The chemical problem at this site is to cover a patch of small and aliphatic side chains on neighbouring helices while satisfying the polar groups around it: charged residues along one edge and the exposed backbone of a short loop along another. The target is a phosphopantetheine binding protein from Streptomycetaceae, possibly one domain of it, and the binder is a 120-residue nanobody. Every structure and binding outcome here is a prediction, with no measurement behind it.

Target sequence: MIFELSQRILEDVRAAWGDVFGAAPADPERDFFDCGGNSLLAIRLQQAVLVRTGAALSIAELLRHRTVAAQAAHIADAATAGPGPDPAPAPNTDPGPDSAPPVEL

Starting binder: QVQLVESGGGLVQAGGSLRLSCAASGFTVGVLAMGWYRQAPGKQRELVAAIYGDGSTKYADFVEGRFTISRGNAKNTVYLQMNSLSVEDTAVYYCATGGLGSYDDDSGYWGQGTQVTVSS

Folding the sequences together gives this model.
């Protein structure tokens, strides 16, 4: 089950890179900058990932996980971590209950 | 294991309201896109509403402001508030994640559906 969700996310992220670069890289480990990425394309990739997966990644997250495989794994980890409130937080997980967005959302 | 369980359907008079719920397990609501779809007999399944990880939403044109999608991340649940229902809203309503689009991709994670019947 989790495997199937992770594979679906990988396919969707790959498709998002295809939207931005015209073709998805054959190697899911290929670096964003090696594909010709730049700051404008990072913004376009952020939107394409949102559309294809629903995941709202910051530009910083995209650039920390700058391959198809790494982005997909990052999204899959977040999606399967559970709503557990108490991971050992990084010191700067900041804003306290940056918690659930307002209910209406 | 991913599961989506819809509830809240039923019989309601035209002009009435219903609130659908979709309880998710095996993944975290709020990270991936979630949506509500509906299928009337003999028709294709169609998107009703979607909510994305950043909280943005999308509604089909036929919703005309009558429905609101929301989520309760603490309860790992997505909701559809349906107001001003008409007979044309009669359908089975499905919750889904992944593969949010206008198609019938069975590889997405779908719930079992909940019947909404609007009487005139």
């Amino acid at each position: 089950m989790i495997f199937e969700l992770s594979q679906r996310i990988l396919e969707d992220v790959r498709a998002a890179w295809g939207d931005v670069f015209g073709a998805a890289p054959a190697d899911p480990e290929r670096d964003f900058f090696d594909c010709g990425g730049n700051s404008l394309l990072a913004i376009r990739l952020q939107q394409a990932v949102l559309v294809r997966t629903g995941a709202a990644l910051s530009i910083a997250e995209l650039l920390r996980h700058r391959t198809v495989a790494a982005q997909a794994a990052h999204i899959a980890d977040a999606a399967t971590a559970g709503p557990g409130p108490d991971p050992a937080p990084a010191p700067n997980t900041d804003p306290g209950p940056d918690s659930a967005p307002p209910v209406e959302l | 294991q991913v599961q989506l369980v819809e509830s809240g359907g039923g019989l309601v008079q035209a002009g009435g309201s219903l609130r659908l719920s979709c309880a998710a397990s095996g993944f975290t609501v709020g990270v991936l896109a979630m949506g509500w779809y509906r299928q009337a007999p003999g028709k294709q399944r169609e998107l009703v509403a979607a909510i994305y990880g950043d909280g943005s939403t999308k509604y089909a044109d036929f919703v005309e402001g009558r429905f609101t999608i929301s989520r309760g991340n603490a309860k790992n649940t997505v909701y559809l508030q349906m107001n001003s229902l008409s007979v044309e809203d009669t359908a089975v309503y499905y919750c889904a994640t992944g593969g949010l689009g206008s198609y019938d991709d069975d590889s997405g994670y779908w719930g079992q559906g909940t019947q909404v019947t609007v009487s005139s």

Numbering is sequential along each chain and follows no antibody scheme. In the starting model, binder T28, V31 and A33 in CDR1 and G53 in CDR2 form backbone-to-backbone hydrogen bonds with target A79, A55, T53 and G54, respectively. Binder L32 rests against target L5, I9 and A79, while binder Y52 and D54 meet target L50. From CDR3, Y103 and S107 hydrogen-bond to target R8, and Y109 lies against target E4 and L5. Each design is made from the best so far, called the template, and compared with it. All substitutions are in the binder.

In the G101->Y variant, the binder's predicted hold on the target is essentially unchanged. This CDR3 glycine has no steady contact, whereas tyrosine leans on target R52. The pose shifts, and binder T28 loses a hydrogen bond to the backbone of target A79, so gain and loss may cancel. The starting design remains the template.

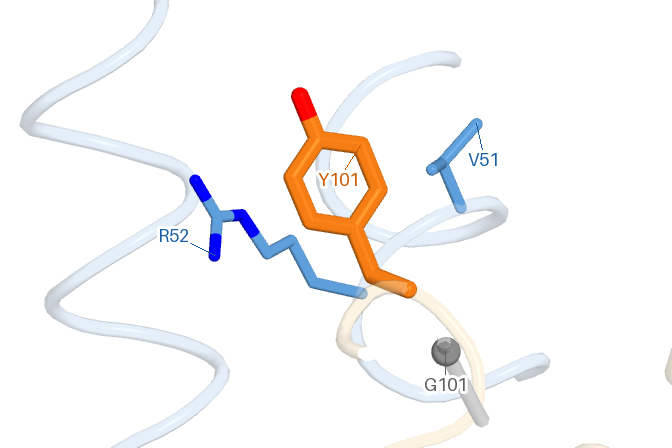
G101->Y beside target V51 and R52, with the old side chain in gray, the new one in orange and target residues in blue. Throughout, dashed lines are the polar contacts of just the one model drawn; the text goes by what most predictions agree on, which may be fewer bonds.

In models of the complex, the L32->R variant binds far less favorably than the template. Leucine in this CDR1 position covers target L5, I9 and A79, and with arginine the binder cannot be placed reliably. The likely cause is a long, charged side chain forced against a nonpolar surface. Leucine stays.

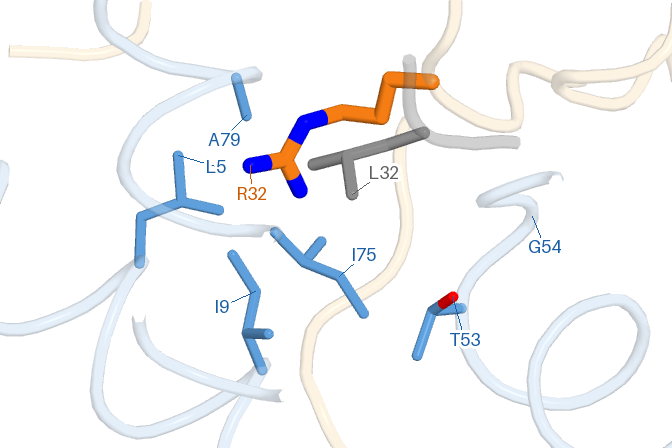
L32->R laid onto the earlier design's pose, among target L5, I9, I75 and A79.

Entry for T28->N: relative to the template, predicted binding improves. Both CDR1 residues pair their backbone with target A79, but asparagine gives up threonine's additional hydrogen bond to that backbone as the pose shifts. These contacts do not explain the gain. N28 is carried forward in the new template.

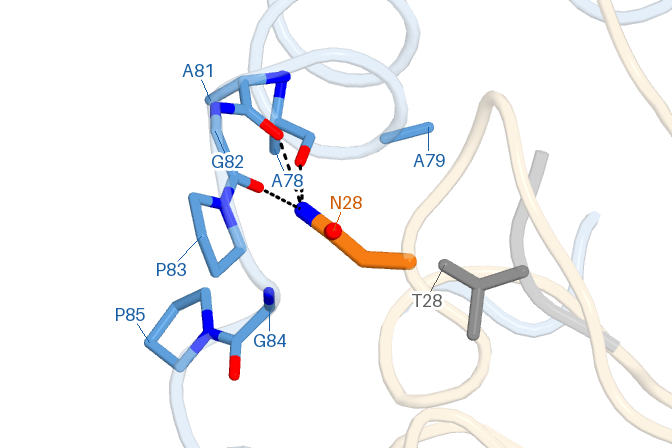
T28->N near target A78, A79 and the stretch from A81 to P85.

Flag on G101->Y, now on the N28 template: little or no affinity change is predicted. Where glycine has no lasting partner, tyrosine in a shifted pose lies against target V51 and R52 and hydrogen-bonds to the V51 backbone. The added contacts may only repay the cost of ordering a large side chain on a flexible loop. The template stands.

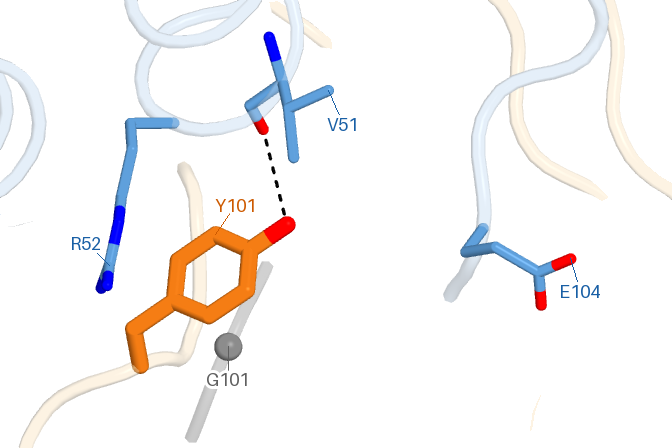
G101->Y with target V51, R52 and E104.

Against the template, G108->E with Y109->M is predicted to leave binding about the same. In CDR3, position 108 trades a glancing contact with target R8 for equally faint ones with M1 and E4. Methionine lacks tyrosine's hydrogen bonds to the backbone of target M1 and L5, and its packing moves from E4 and L5 to L5 and R8. Those bonds may be dispensable, although the paired change and altered pose blur the reading. Neither substitution is kept.

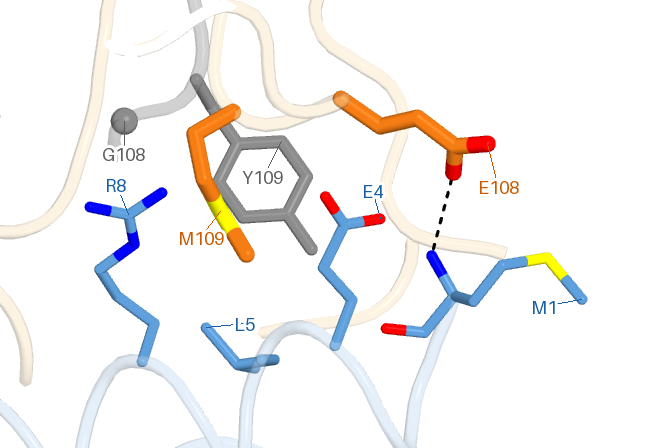
G108->E and Y109->M beside target M1, E4, L5 and R8.

In this binder, D106->H with Y109->F boosts predicted binding. CDR3 position 106 only grazes target R8, before and after. Phenylalanine loses tyrosine's hydrogen bonds but, in a shifted pose, extends its packing from target E4 and L5 to R8. A plain ring plausibly suits leucine flanked by the aliphatic stems of charged residues, though neither substitution is tested alone. Both enter the template.

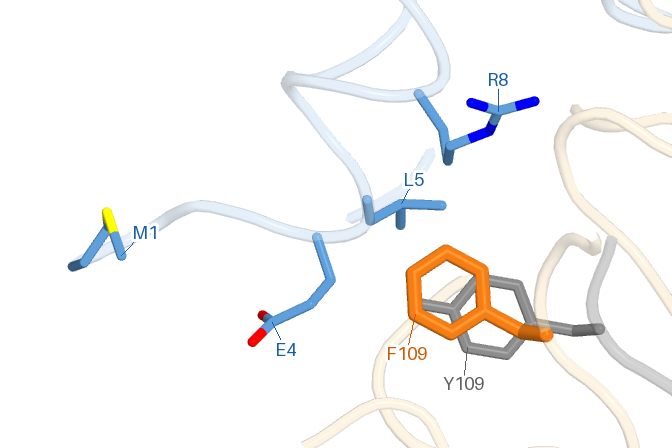
Y109->F beside target M1, E4, L5 and R8.

In the variant with A33->T and D104->W, the binder's modelled hold is weaker. Threonine in CDR1 keeps the backbone pairing with target T53 and adds hydrogen bonds to the backbone of target T53 and G54. CDR3 position 104 has no steady contact in either form. The binder moves, and its N28 loses the bonds it makes in the template to the backbone of target A78 and A81. That may outweigh the local gain, but the responsible substitution is unresolved, and both are dropped.

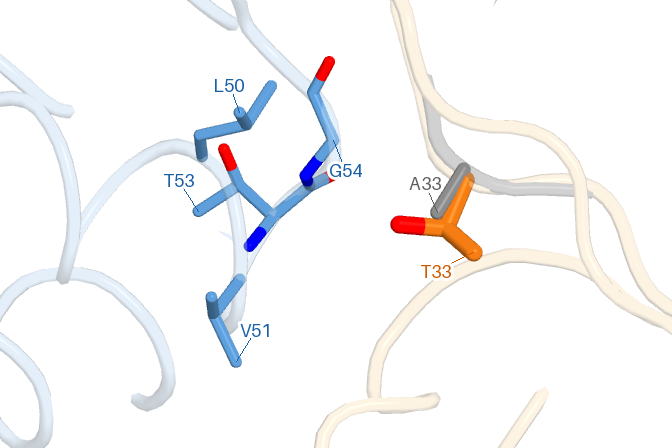
A33->T near target L50, V51, T53 and G54, with the old binder laid onto the new pose.

In the computed complex, the S56->I variant binds less favorably than the template. This CDR2 serine brushes target L50, and isoleucine finds no steady partner. As the pose shifts, binder N28 gains a hydrogen bond to the backbone of target A79, but binder V31 loses its backbone pairing with target A55. The exchange suggests that the V31 pairing is worth more. Serine is retained.

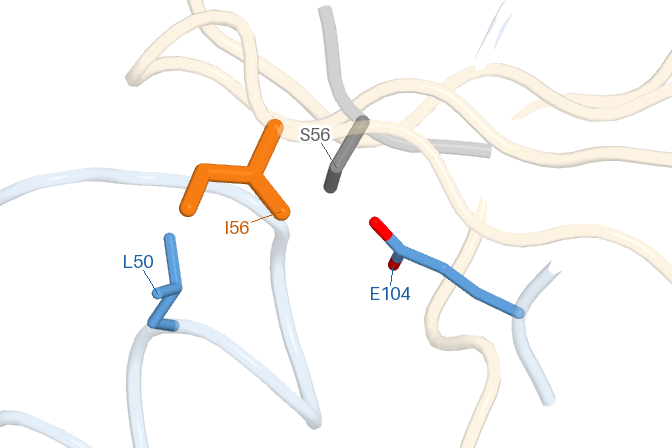
S56->I with target L50 and E104.

Entry for D54->Y: relative to the template, predicted binding deteriorates sharply. The CDR2 aspartate sits against target L50, whereas tyrosine settles on target A56. Across the interface, binder F109 loses its contact with target R8. The ring seems too bulky for the aspartate's place and may displace the whole binder. The design is set aside.

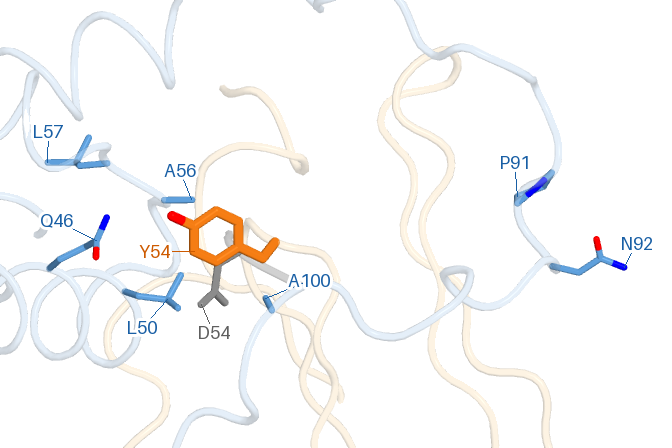
D54->Y with nearby target residues including Q46, L50, A56 and L57.

Flag on G26->F: affinity is expected to stay about level. The CDR1 glycine skims target L5 and T80, while phenylalanine reaches P85 and D86 in the target's proline-rich tail. The pose changes, costing binder N28 its hydrogen bond to the backbone of target A78. Contact with a probably mobile tail may be worth little, and the template keeps glycine.

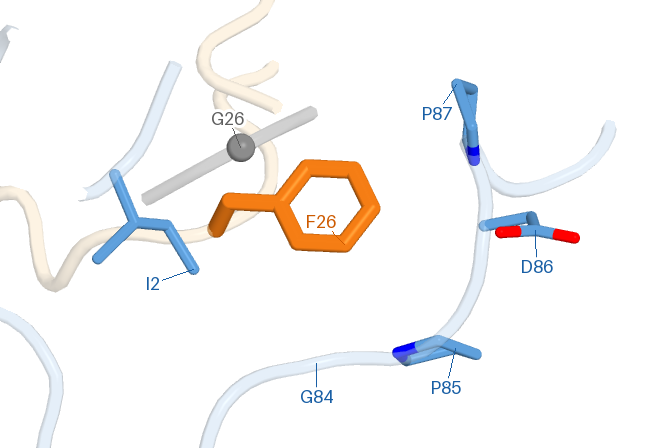
G26->F near target I2, G84, P85, D86 and P87.

Against the template, G55->V with Y103->V is predicted to make a much poorer binder. G55 in CDR2 has a marginal contact with target S99, and Y103 in CDR3 by now rests on target E11. Neither valine engages the target, and binder D54 slips off target L50 as the pose moves. The CDR2 turn may need backbone angles that glycine allows and valine resists, but the two effects are not separated. Neither substitution goes forward.

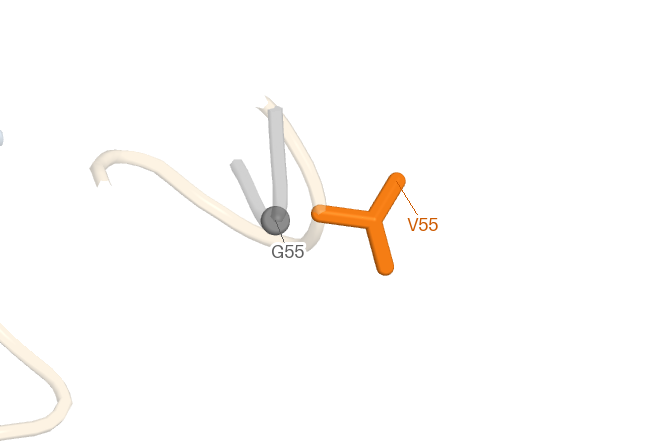
G55->V, with the old binder laid onto the new pose and no target residue close enough to draw.

In this binder, Y103->P boosts computed binding. Tyrosine's contact with target E11 disappears, and proline makes no steady contact of its own. In the adjusted pose, however, binder D105 forms a salt bridge with target R8, and binder S107 hydrogen-bonds to the same arginine. Proline restricts the backbone, so it may hold CDR3 in a shape that presents these neighbours. P103 joins the template.

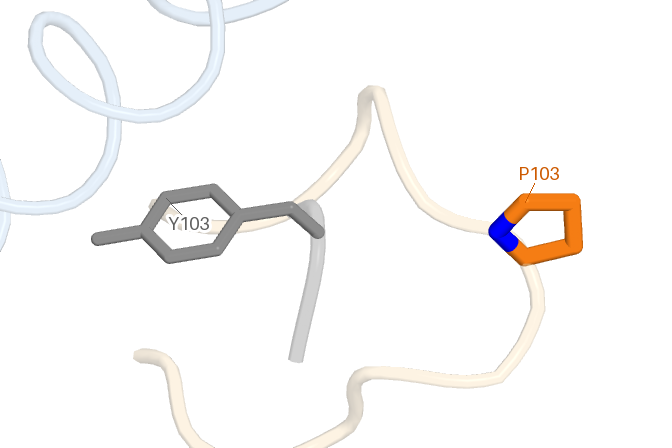
Y103->P, with the old binder laid onto the new pose and no target residue within drawing distance.

In the variant with L32->T and A33->T, the binder's predicted hold is far weaker. In the template's CDR1, L32 covers target I9 and A79, and A33 pairs its backbone with target T53. The variant yields no dependable pose. Losing leucine's nonpolar reach would fit the arginine result, although A33->T also appears in an earlier weaker design and may contribute. Both are discarded.

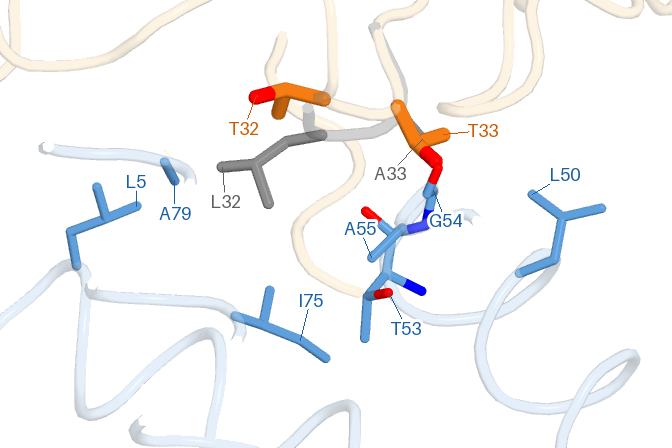
L32->T and A33->T laid onto the earlier design's pose, near target L5, T53, G54 and A79.

In models of the complex, the G101->D variant binds less favorably than the template. Glycine now lightly touches target V51 and R52. Aspartate only grazes V51 and forms no salt bridge with the arginine. The pose shifts, and the backbone of binder G99 loses its hydrogen bond to target D12. Since earlier templates tolerate tyrosine here, an unpartnered charge is a likelier problem than size. Glycine stays.

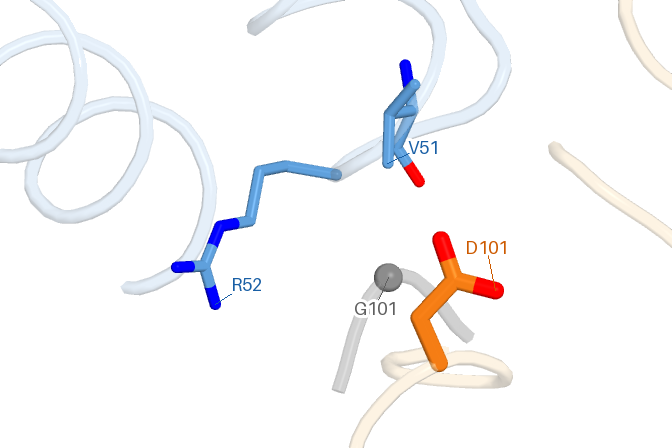
G101->D beside target V51 and R52.

Entry for V31->G with F109->P: relative to the template, modelled binding deteriorates severely. Valine in CDR1 pairs its backbone with target A55 and covers target A78 and A79, while glycine merely skims target G54 and A55. Proline in CDR3 forfeits the ring's contacts with target E4, L5 and R8. In the new pose, binder N28 gains a hydrogen bond to the backbone of target G82 but no longer rests on A79, and binder D105 loses its salt bridge. Stripping two nonpolar contact points probably accounts for the loss, in unknown shares. The template is unchanged.

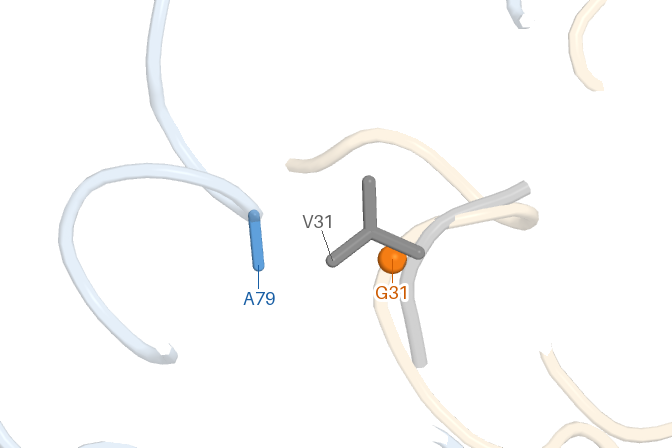
V31->G near target A79, with the old binder laid onto the new pose.

Flag on F109->W: an affinity loss is predicted. Tryptophan meets the same target residues as phenylalanine, E4, L5 and R8. The binder moves, however, so that its F27 leaves target L5 and its G99 loses the hydrogen bond to target D12. The larger ring appears to fit only at the expense of other contacts. Phenylalanine is retained.

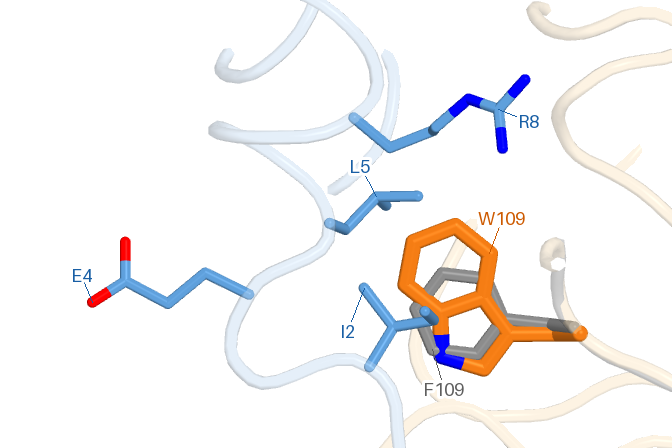
F109->W near target I2, E4, L5 and R8, with the old binder laid onto the new pose.

Against the template, G99->Y with D105->L is predicted to leave binding roughly unchanged. In CDR3, position 99 exchanges its backbone hydrogen bond to target D12 for packing against target V51 and R52. Leucine gives up the salt bridge to target R8 and has no steady contact. The shift also separates binder F27, L32 and Y52 from target L5, I9 and G54, respectively. The new ring may compensate, but the contacts do not fully explain an even result. The pair is not adopted.

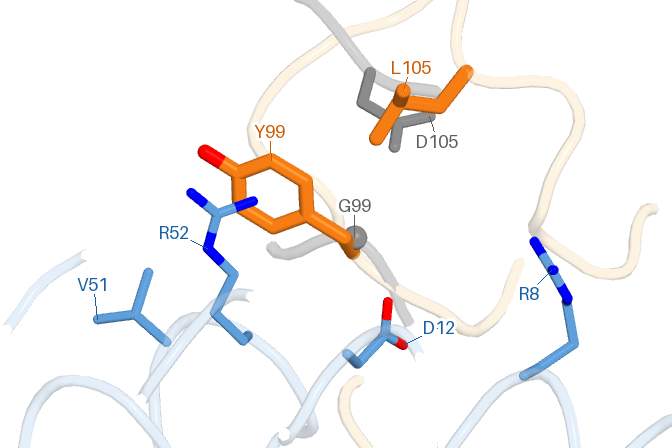
G99->Y and D105->L with target R8, D12, V51 and R52.

In this binder, V31->G alone greatly reduces predicted binding. Again the pose moves, and the backbone pairing with target A55 and the packing against A78 and A79 give way to faint contact with target G54 and A55. This substitution is thus sufficient for a large loss with F109 intact. Valine's branched side chain probably both covers the alanines and steadies its own backbone for pairing. Valine stays.

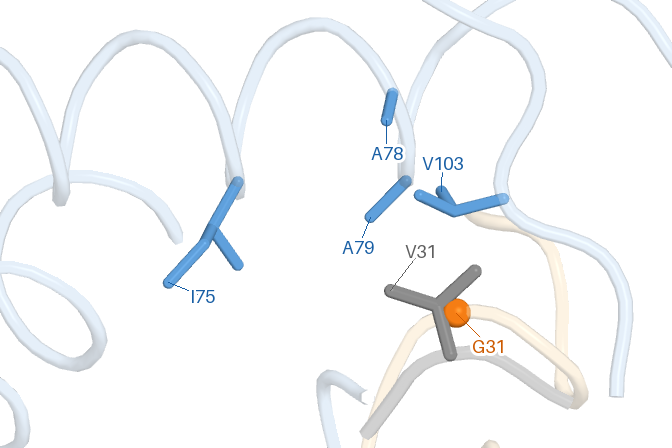
V31->G with target I75, A78, A79 and V103.

In the variant with G26->T and G108->W, the binder's computed hold is weaker. Threonine in CDR1 keeps only glycine's faint contact with target T80. In CDR3, where glycine just brushes target R8, tryptophan spreads over target L5, R8, I9, D12 and T53 and hydrogen-bonds to D12. The shifted pose also gives binder D104 a salt bridge with target R52. However, binder L32 leaves target I9, and binder G99 and D105 lose their bonds to target D12 and R8. The indole may be competing for surface already in use, though its effect is not isolated. Neither substitution is kept.

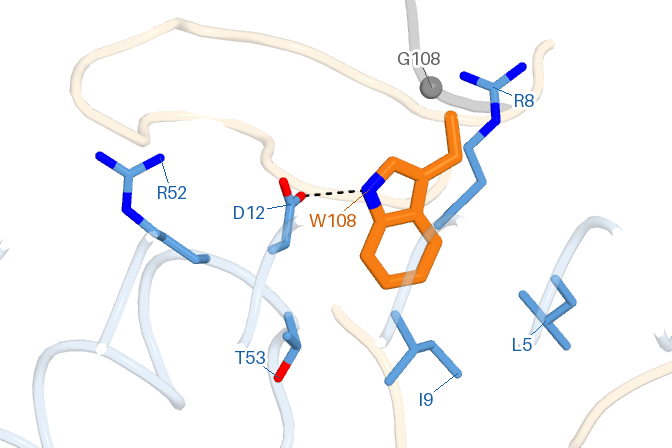
G108->W among target L5, R8, I9, D12, R52 and T53.

The best design overall carries T28->N, Y103->P, D106->H and Y109->F. It is predicted to bind far better than the start, and its interface is modelled with confidence.

Final binder: QVQLVESGGGLVQAGGSLRLSCAASGFNVGVLAMGWYRQAPGKQRELVAAIYGDGSTKYADFVEGRFTISRGNAKNTVYLQMNSLSVEDTAVYYCATGGLGSPDDHSGFWGQGTQVTVSS

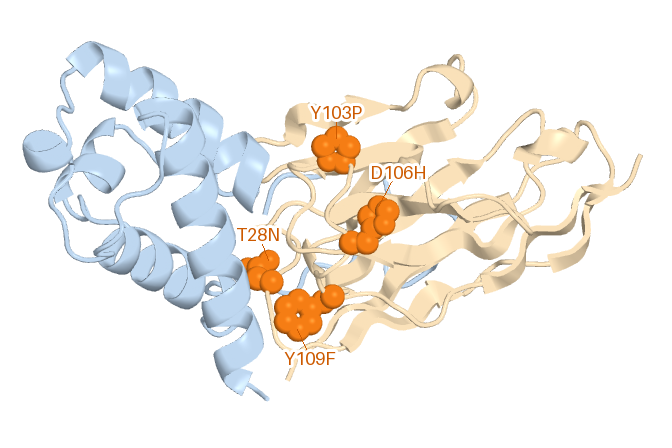
The whole final complex, with the target in pale blue, the binder in pale orange and side chains that differ from the start as orange spheres.

The predictions favor a binder that combines backbone pairing with closely fitted nonpolar side chains. Binder V31, A33 and G53 pair with the target loop from T53 to A55, and binder position 28, where asparagine is preferred to threonine, pairs with target A79. Aliphatic side chains at binder 31 and 32 cover target I9, A78 and A79, while binder V2 and F27 cover target L5. At target L50, the models favor binder Y52 alongside a compact residue such as aspartate at 54.

In CDR3, the favored arrangement has phenylalanine at 109 against target E4, L5 and R8, a preference established only together with H106. Proline at 103 appears to help indirectly, letting binder D105 and S107 engage target R8, while the backbone of binder G99 bonds to target D12.

The predictions argue against charge or a short polar side chain at binder 32, glycine at 31, aspartate at 101 and tryptophan at 109. Designs with bulkier residues at 54 to 56 also fare worse. Aromatic rings added at 26, 99, 101 or 108 make new contacts, yet none of those designs improves predicted binding, so each new contact has to be weighed against what it displaces elsewhere.